Reading an antibody interface one trial at a time

The starting design is an antibody Fv that sits against the strands and neighbouring loops of a DUF493 domain-containing protein from a Gammaproteobacteria bacterium. Its structures, and every change in binding described here, are computed predictions rather than observations.

The target: MEDNETLMTFPCDFSIKAIGKSSDTIETTVLNIIRHHAERAKTSATQASSGGKYTSITVTFQATSQQQLDKIYQQLGQEPDIHYVL

The starting design: VH: EVQLVESGGGLVQPGGSLRLSCAASGFNFSESYIHWVRQAPGKGLEWVASILPVFGTTSYADSVKGRFTISADTSKNTAYLQMNSLRAEDTAVYYCARLRDPFYVDDDDDKQDYWGQGTLVTVSS VL: DIQMTQSPSSLSASVGDRVTITCRASQSVRGNYLAWYQQKPGKAPKLLIYSASTLASGVPSRFSGSRSGTDFTLTISSLQPEDFATYYCQQDFFNGKATFGQGTKVELK

Structure prediction before any mutation:
């Protein structure tokens, strides 16, 4: 028996956490990429590291398909100041 | 002075477990990428895992994913590598390293890497 | 799963020679997130070049790095006795991943 990975049932509430170099624009950059694919996406958390070098941004939205998620992760991964996307 | 000191290496049987420690000092541990890199006897360098301690974000090489866990305790300035289900091919010197952030191209704050001395892990019957 | 393939695996050279080592990525990579390391027997690796072409602190100017497409090159313009070592390229990727090339051993002829 081969186990499949657990698959999501769409639509569902989904959160993406992006981590990158702190700047005045990093939150807006992350949010706008996600809103391009999920119009009602909202930032639900922002946290700067204690030394201010990195910022974590959590965006919550309704995920409607795996294809939508794949495009979001692909576009976030192309941003030069974004280091990690969970 | 910057120091990274690995410990916890030793001889272990296949299928066994071992926990490595990396005690760090002299730099901002929580905002530094901490890596484990291994080198089998007579072989090249192989990246194993990384963590950014401040957010606890981790990455793993495919060869160790599901078997190894990297972690950090920022109150102790210490990173760990928990190695489970060990195999003969995991035999290597394990280095702990603070590598510069590759995406930090406009900032001159960190232009050096720091590497520990390495700790030997031998997986043998 | 991007591979970094170094060539040659080894080379023999004399003091004063120009040495060129190439590292090829199996896929196109964004940015210049490639580093070059030197390792001598019994020692941890030492950073030489980062961002494909920037010299690390304290590294002699005889070392240089360059990129053409998926090919990255380390050049030693005039090999010195202390330069006999093994050299590795290292590529950083998104999400904190990294990969080393298999290494190039530079030996005295």
């Amino acid at each position: 028996m081969e186990d499949n990975e657990t698959l999501m049932t769409f639509p569902c509430d989904f959160s993406i956490k992006a981590i990158g170099k702190s700047s005045d624009t990093i939150e807006t950059t992350v949010l706008n990429i996600i809103r391009h694919h999920a119009e009602r996406a909202k930032t639900s958390a922002t946290q700067a590291s204690s030394g201010g070098k990195y910022t974590s941004i959590t965006v919550t939205f309704q995920a409607t398909s795996q294809q939508q998620l794949d495009k979001i992760y692909q576009q976030l991964g192309q941003e030069p100041d974004i280091h990690y996307v969970l | 002075e910057v120091q990274l000191v690995e410990s916890g290496g030793g001889l272990v049987q296949p299928g066994g477990s071992l926990r490595l420690s990396c005690a760090a000092s002299g730099f901002n541990f929580s905002e530094s990428y901490i890596h484990w890199v291994r080198q089998a006897p007579g072989k090249g360098l192989e990246w194993v895992a990384s963590i950014l301690p401040v957010f606890g974000t981790t990455s793993y090489a495919d060869s160790v994913k599901g078997r190894f866990t990297i972690s950090a305790d920022t109150s102790k300035n210490t990173a760990y590598l928990q190695m489970n289900s060990l195999r003969a091919e995991d035999t290597a010197v394990y280095y702990c390293a603070r590598l510069r952030d590759p995406f930090y191209v406009d900032d001159d704050d960190d232009k050096q890497d720091y590497w520990g001395q390495g700790t030997l892990v031998t997986v043998s019957s | 799963d991007i591979q970094m393939t170094q060539s040659p695996s080894s080379l023999s050279a004399s003091v004063g020679d120009r040495v060129t080592i190439t590292c090829r990525a199996s896929q196109s990579v964004r940015g210049n997130y490639l580093a070059w390391y030197q390792q001598k027997p019994g020692k941890a690796p030492k950073l030489l070049i980062y961002s494909a072409s920037t010299l690390a602190s304290g590294v002699p100017s005889r070392f240089s790095g360059s990129r053409s497409g998926t090919d990255f090159t380390l050049t030693i313009s005039s090999l010195q006795p202390e330069d006999f070592a093994t050299y590795y390229c290292q590529q950083d990727f998104f999400n904190g991943k990294a990969t080393f090339g298999q290494g190039t051993k530079v030996e005295l002829k």

Numbering runs sequentially along each chain, not by an antibody scheme. In CDR-H1, heavy-chain E31 hydrogen-bonds to target S49 and the backbone of G51, G52 and K53, while heavy-chain Y33 packs on target Y54 and hydrogen-bonds to H83. In CDR-H2, heavy-chain L52 also meets target Y54, and heavy-chain F55 lies across target I19, Q47, S49, Y54 and S56. CDR-H3 reaches target K21, K53, Y54 and H83. Light-chain F94 and N95, in CDR-L3, settle along the target strand from H83 to V85.

What does heavy-chain T57I do in the first trial? It is predicted to leave binding about the same. Threonine in this CDR-H2 position packs on target I19 and Y84, and isoleucine keeps both while reaching L86. The added contact brings no clear benefit, so the starting design remains the running best.

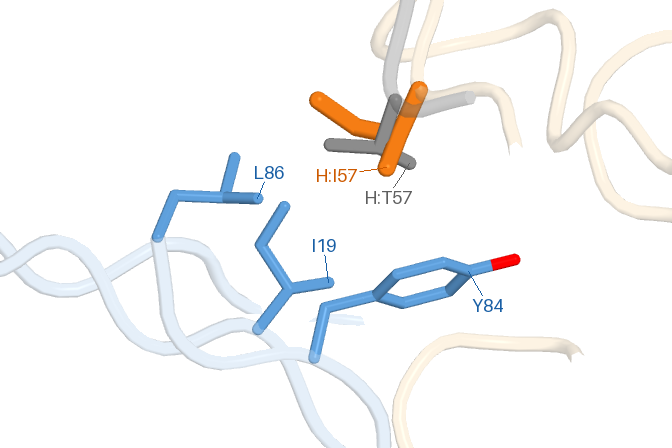
Heavy-chain T57I with target I19, Y84 and L86, the old side chain in gray, the new in orange and the target's residues in blue. Dashes in these pictures mark polar contacts in a single prediction; a bond that most other predictions lack is treated as absent in the text.

How about heavy-chain F55M and Y104Q together with light-chain N95F? This combination is predicted to impair binding severely, and no reliable pose emerges. It removes the heavy-chain F55 ring from the target's strands, the heavy-chain tyrosine from target K21 and K53, and the light-chain asparagine that hydrogen-bonds to the backbone of target V85. Any of these losses could matter.

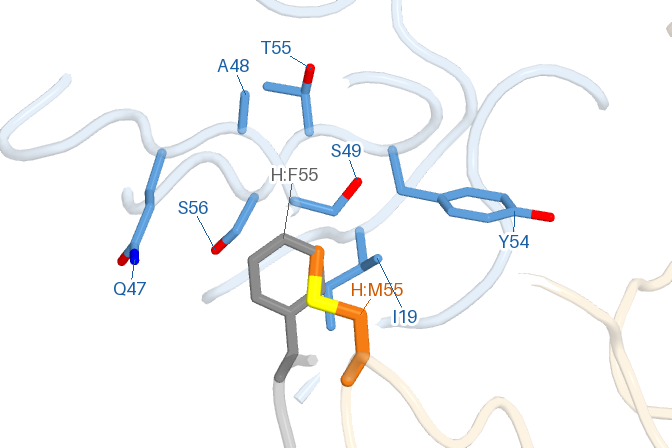
Heavy-chain F55M with target I19, Q47, S49, Y54 and S56.

What follows from heavy-chain D108S with light-chain Y33R and F94L? Binding is predicted to improve, and all three pass into the running best. Heavy-chain position 108 has no steady contact before or after. The CDR-L1 arginine grazes target E79, P80 and I82, where tyrosine only brushed P80. Light-chain L94 keeps target G77, H83 and V85 but gives up I82 and Y84, and heavy-chain L52 now meets that Y84. No change can be credited separately.

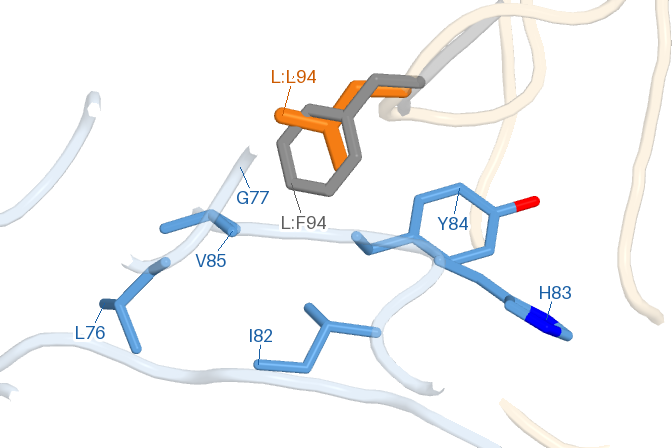
Light-chain F94L with target G77, I82, H83, Y84 and V85.

Where do heavy-chain V54P and Q112L with light-chain D92E lead? They are predicted to impair binding greatly. Proline packs on target S49 as valine did, and the other two positions make no steady contact either way. Elsewhere, heavy-chain F55 gains some packing, but light-chain L94 leaves target G77 and H83. Altered loop shapes may be responsible, though the contacts do not single out a cause.

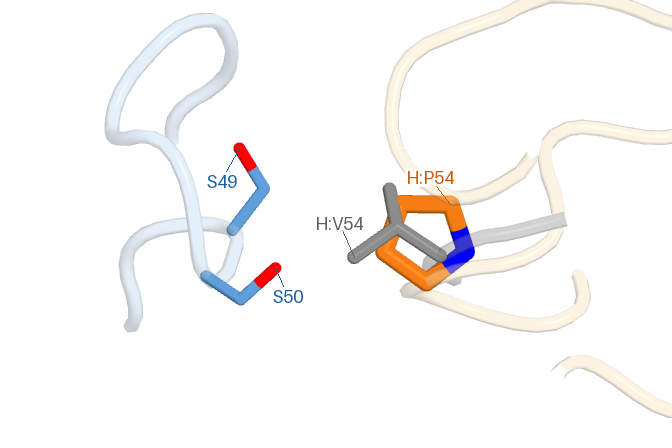
Heavy-chain V54P with target S49 and S50.

And if a charge in CDR-H3 is reversed, with heavy-chain D107R? The change is predicted to impair binding. Aspartate has no steady partner, while arginine skims target G77, E79 and P80, and the antibody takes a different pose. Bringing a positive charge near a target glutamate does not guarantee a salt bridge.

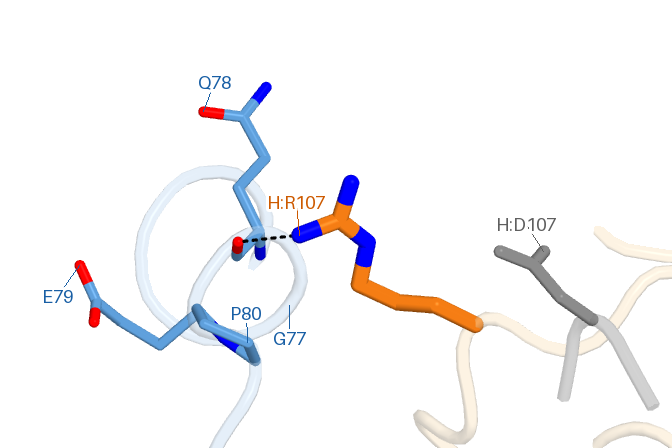
Heavy-chain D107R with target G77, E79 and P80, the old binder laid onto the new pose.

What happens with heavy-chain E31R, Y33L and D101E? Together they are predicted to impair binding sharply, leaving no dependable pose. Arginine cannot accept the hydrogen bonds that glutamate can take from the target's S49 to K53 loop, and leucine lacks the hydroxyl that tyrosine offers target H83. Heavy-chain D101 only grazes the target beforehand. The CDR-H1 losses are plausible causes, but neither is isolated.

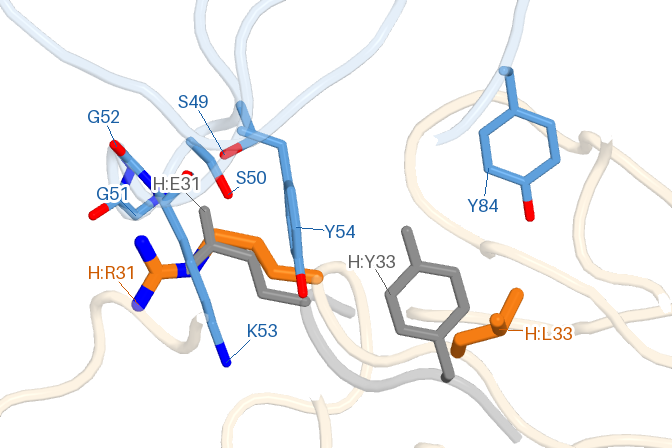
Heavy-chain E31R and Y33L with target S49 to Y54 and Y84, the variant laid onto the earlier design's pose.

How do heavy-chain L52K and F55I fare alongside light-chain G96L? They too are predicted to impair binding severely, with no trustworthy pose. A charge replaces the leucine lying on target Y54 and Y84, a branched side chain replaces the broad ring beside it, and bulk arrives where glycine skirts target H83 and Y84. Each could disturb the fit.

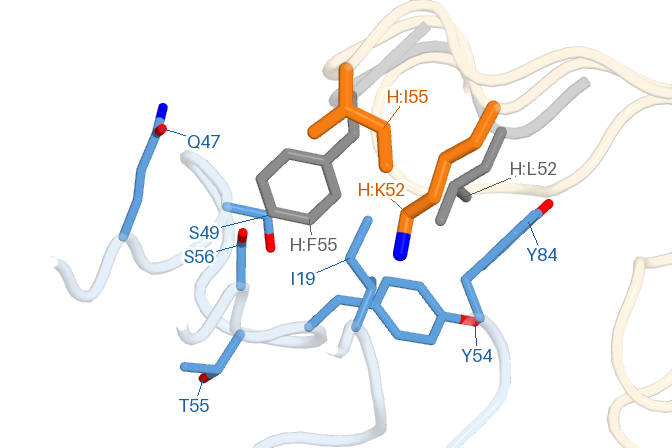
Heavy-chain F55I and L52K with target I19, Y54 and Y84, the variant laid onto the earlier design's pose.

What does heavy-chain T57V bring? It is predicted to improve binding and joins the running best. By this stage the threonine packs only on target Y84, and valine recovers I19. Trading a hydroxyl for a methyl plausibly suits this nonpolar patch. The larger isoleucine gave no gain, but it was tried in the starting design, where threonine already reached target I19.

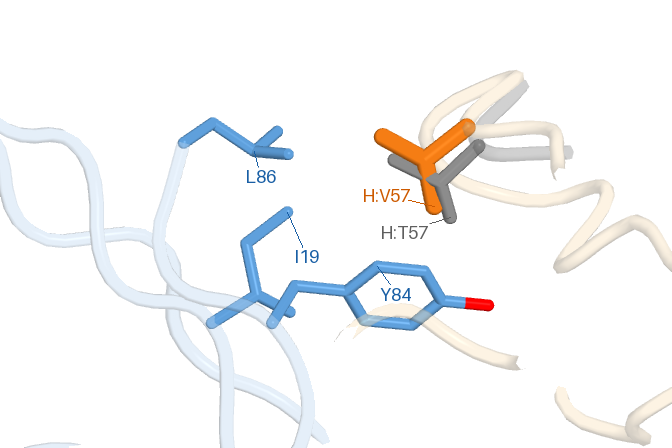
Heavy-chain T57V with target I19, Y84 and L86.

What about heavy-chain F55L on its own? Binding is predicted to be greatly impaired. Leucine retains target S49 and Y54 but loses I19, Q47 and S56, and heavy-chain E31 gives up its hydrogen bonds to target S49 and G51. Being hydrophobic seems insufficient here: the flat ring apparently spans the strands in a way leucine cannot.

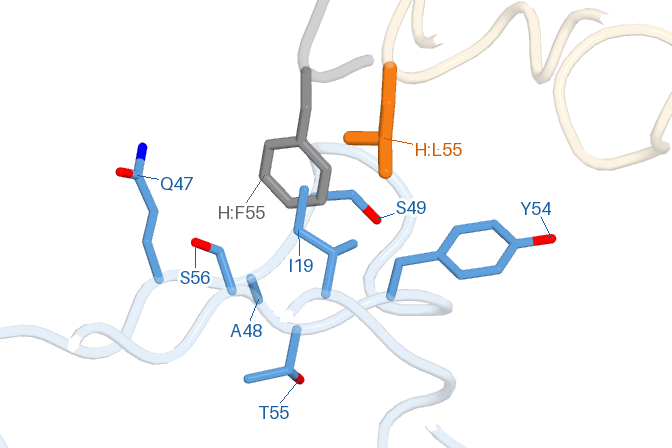
Heavy-chain F55L with target I19, Q47, S49, Y54 and S56.

What comes of heavy-chain L52G? This trial is predicted to impair binding heavily. Leucine rests on target Y54, whereas glycine makes no steady contact. Heavy-chain P53 takes up contact with that tyrosine, but heavy-chain F55 loses both it and target S49. The leucine may therefore support its neighbours as well as making its own contact.

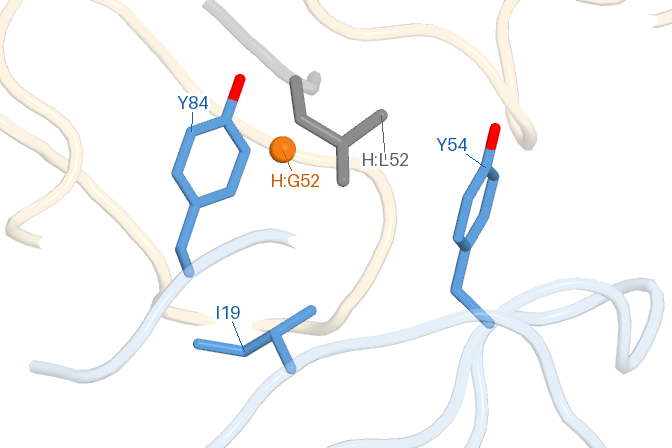
Heavy-chain L52G with target I19, Y54 and Y84.

How does the design respond to heavy-chain E31L, D101S and F103V? The set is predicted to impair binding by a wide margin. The pose changes: the new leucine lies by target Y54, H83 and Y84, serine grazes H83 and Y84, and valine meets Y84 and V85 where phenylalanine met P80 and H83. The glutamate's hydrogen bonds to the target loop are gone, a plausible cause that this trial cannot separate from the others.

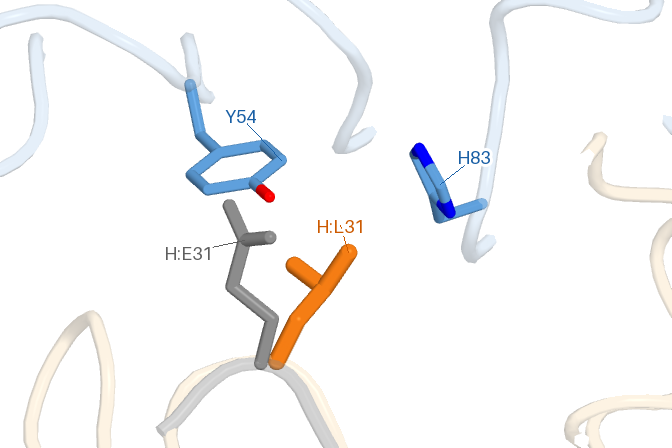
Heavy-chain E31L with target Y54 and H83, the old binder laid onto the new pose.

What is the effect of heavy-chain V54S? Binding is predicted to stay much as it is, and the running best keeps valine. Serine only brushes target S49 and S50, where valine packed on S49, while heavy-chain S30 gains a hydrogen bond to target S50. A small polar residue seems acceptable beside these serines.

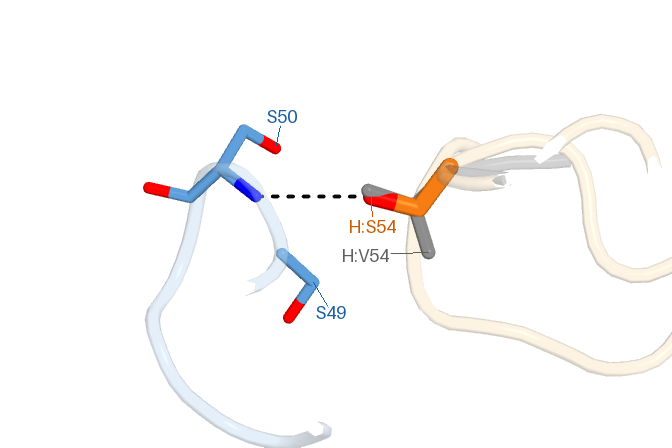
Heavy-chain V54S with target S49 and S50.

And heavy-chain F103E? It is predicted to make little difference to binding and is not carried forward. The CDR-H3 ring packs on target P80 and H83, while glutamate merely grazes P80. Those ring contacts appear dispensable, so an aromatic residue at an interface need not be an anchor.

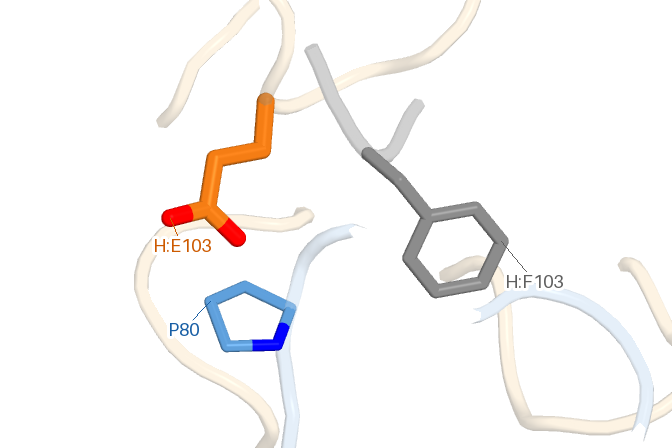
Heavy-chain F103E with target P80, the old binder laid onto the new pose.

What does light-chain R33G do? It is predicted to improve binding, and glycine enters the running best. Arginine only skims target E79 and P80, glycine has no steady contact, and heavy-chain F103 leaves target H83. The contacts do not explain the gain, though shedding a long, loosely engaged side chain may let CDR-L1 settle differently.

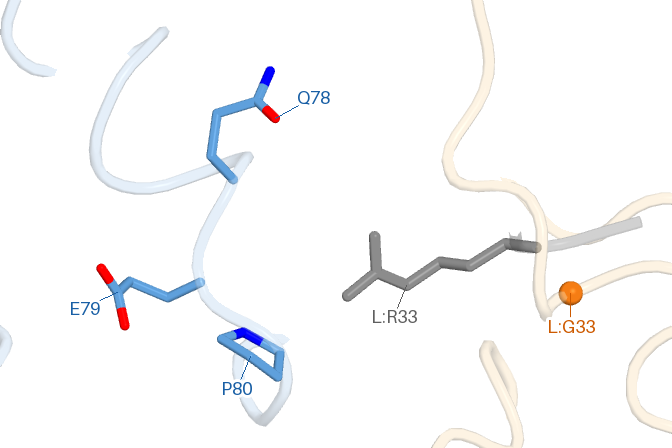
Light-chain R33G with target Q78, E79 and P80.

Where does heavy-chain L52P take the design? It is predicted to impair binding drastically. Proline packs on target Y84 instead of Y54, and despite some added packing elsewhere, heavy-chain E31 loses its hydrogen bonds to the backbone of target G52 and K53. As with glycine, leaving target Y54 seems to unsettle nearby contacts.

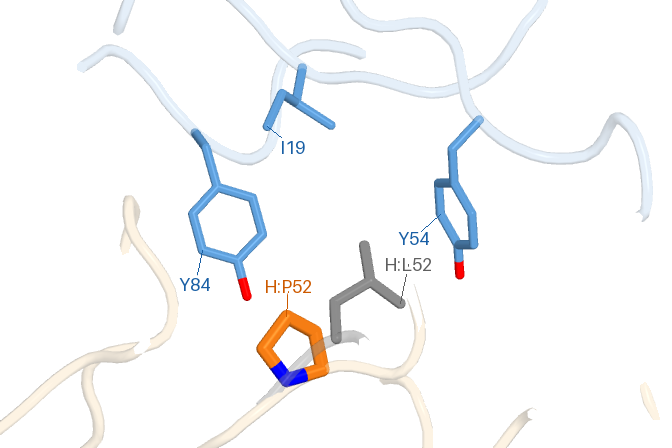
Heavy-chain L52P with target I19, Y54 and Y84.

What about heavy-chain L52N? Binding is again predicted to be strongly impaired. Asparagine is close to leucine in size but polar, and it only grazes target Y54 and Y84. Heavy-chain E31 loses packing on target S49 and Y54, and heavy-chain F55 loses target Q47. All the replacements tried here suggest a need for leucine's nonpolar bulk against target Y54.

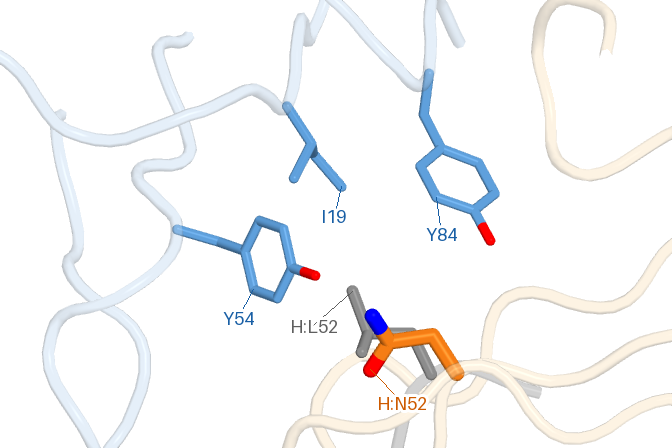
Heavy-chain L52N with target I19, Y54 and Y84.

How does heavy-chain V54R compare? It is predicted to impair binding. Arginine still packs on target S49, but heavy-chain E31 loses its hydrogen bond to target G52, and heavy-chain Y33 its packing on target H83. Since serine is tolerated, the length or charge of arginine may be what disturbs its neighbours.

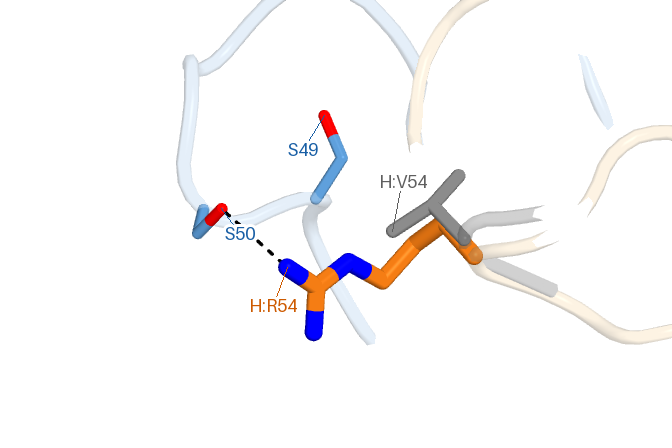
Heavy-chain V54R with target S49 and S50.

The best design overall carries heavy-chain T57V and D108S with light-chain F94L and glycine in place of the original light-chain Y33. It is predicted to bind far better than the start, with a confidently modelled interface.

Its sequence: VH: EVQLVESGGGLVQPGGSLRLSCAASGFNFSESYIHWVRQAPGKGLEWVASILPVFGVTSYADSVKGRFTISADTSKNTAYLQMNSLRAEDTAVYYCARLRDPFYVDDSDDKQDYWGQGTLVTVSS VL: DIQMTQSPSSLSASVGDRVTITCRASQSVRGNGLAWYQQKPGKAPKLLIYSASTLASGVPSRFSGSRSGTDFTLTISSLQPEDFATYYCQQDFLNGKATFGQGTKVELK

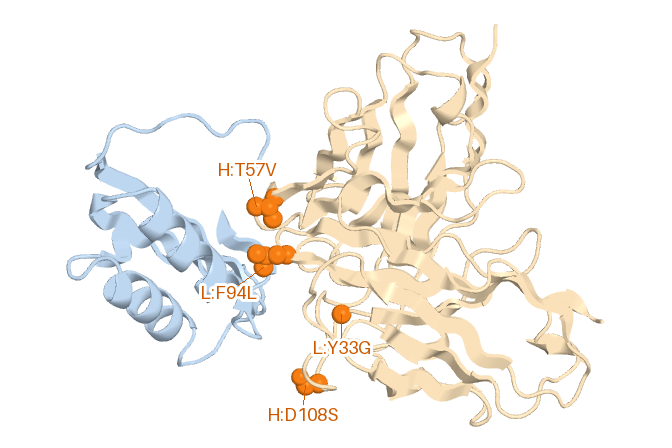
The whole final complex, with the target pale blue, the binder pale orange and side chains that differ from the start as orange spheres.

So what does this target want from a binder? The predictions favor a nonpolar core over target I19, Y54 and Y84, with leucine at heavy-chain 52, phenylalanine at heavy-chain 55 and valine at heavy-chain 57. They also favor keeping heavy-chain E31 to hydrogen-bond with the target's S49 to K53 loop and heavy-chain Y33 to meet target H83, although these are changed only in combinations.

Around that core, the final model places acidic heavy-chain D101 against target K21 and K53, and heavy-chain D110 against target K53. Light-chain R30 hydrogen-bonds to the target backbone between G77 and I82, while light-chain L94 and N95 supply packing and hydrogen bonds along target H83 to V85. Glycine is favored over arginine at light-chain 33, and there is some freedom at heavy-chain 103 and for a small residue at heavy-chain 54.

The predictions argue against glycine, proline or a polar residue at heavy-chain 52, losing the ring at heavy-chain 55, and arginine at heavy-chain 54 or 107. Above all, they favor leaving the packing around target Y54 intact.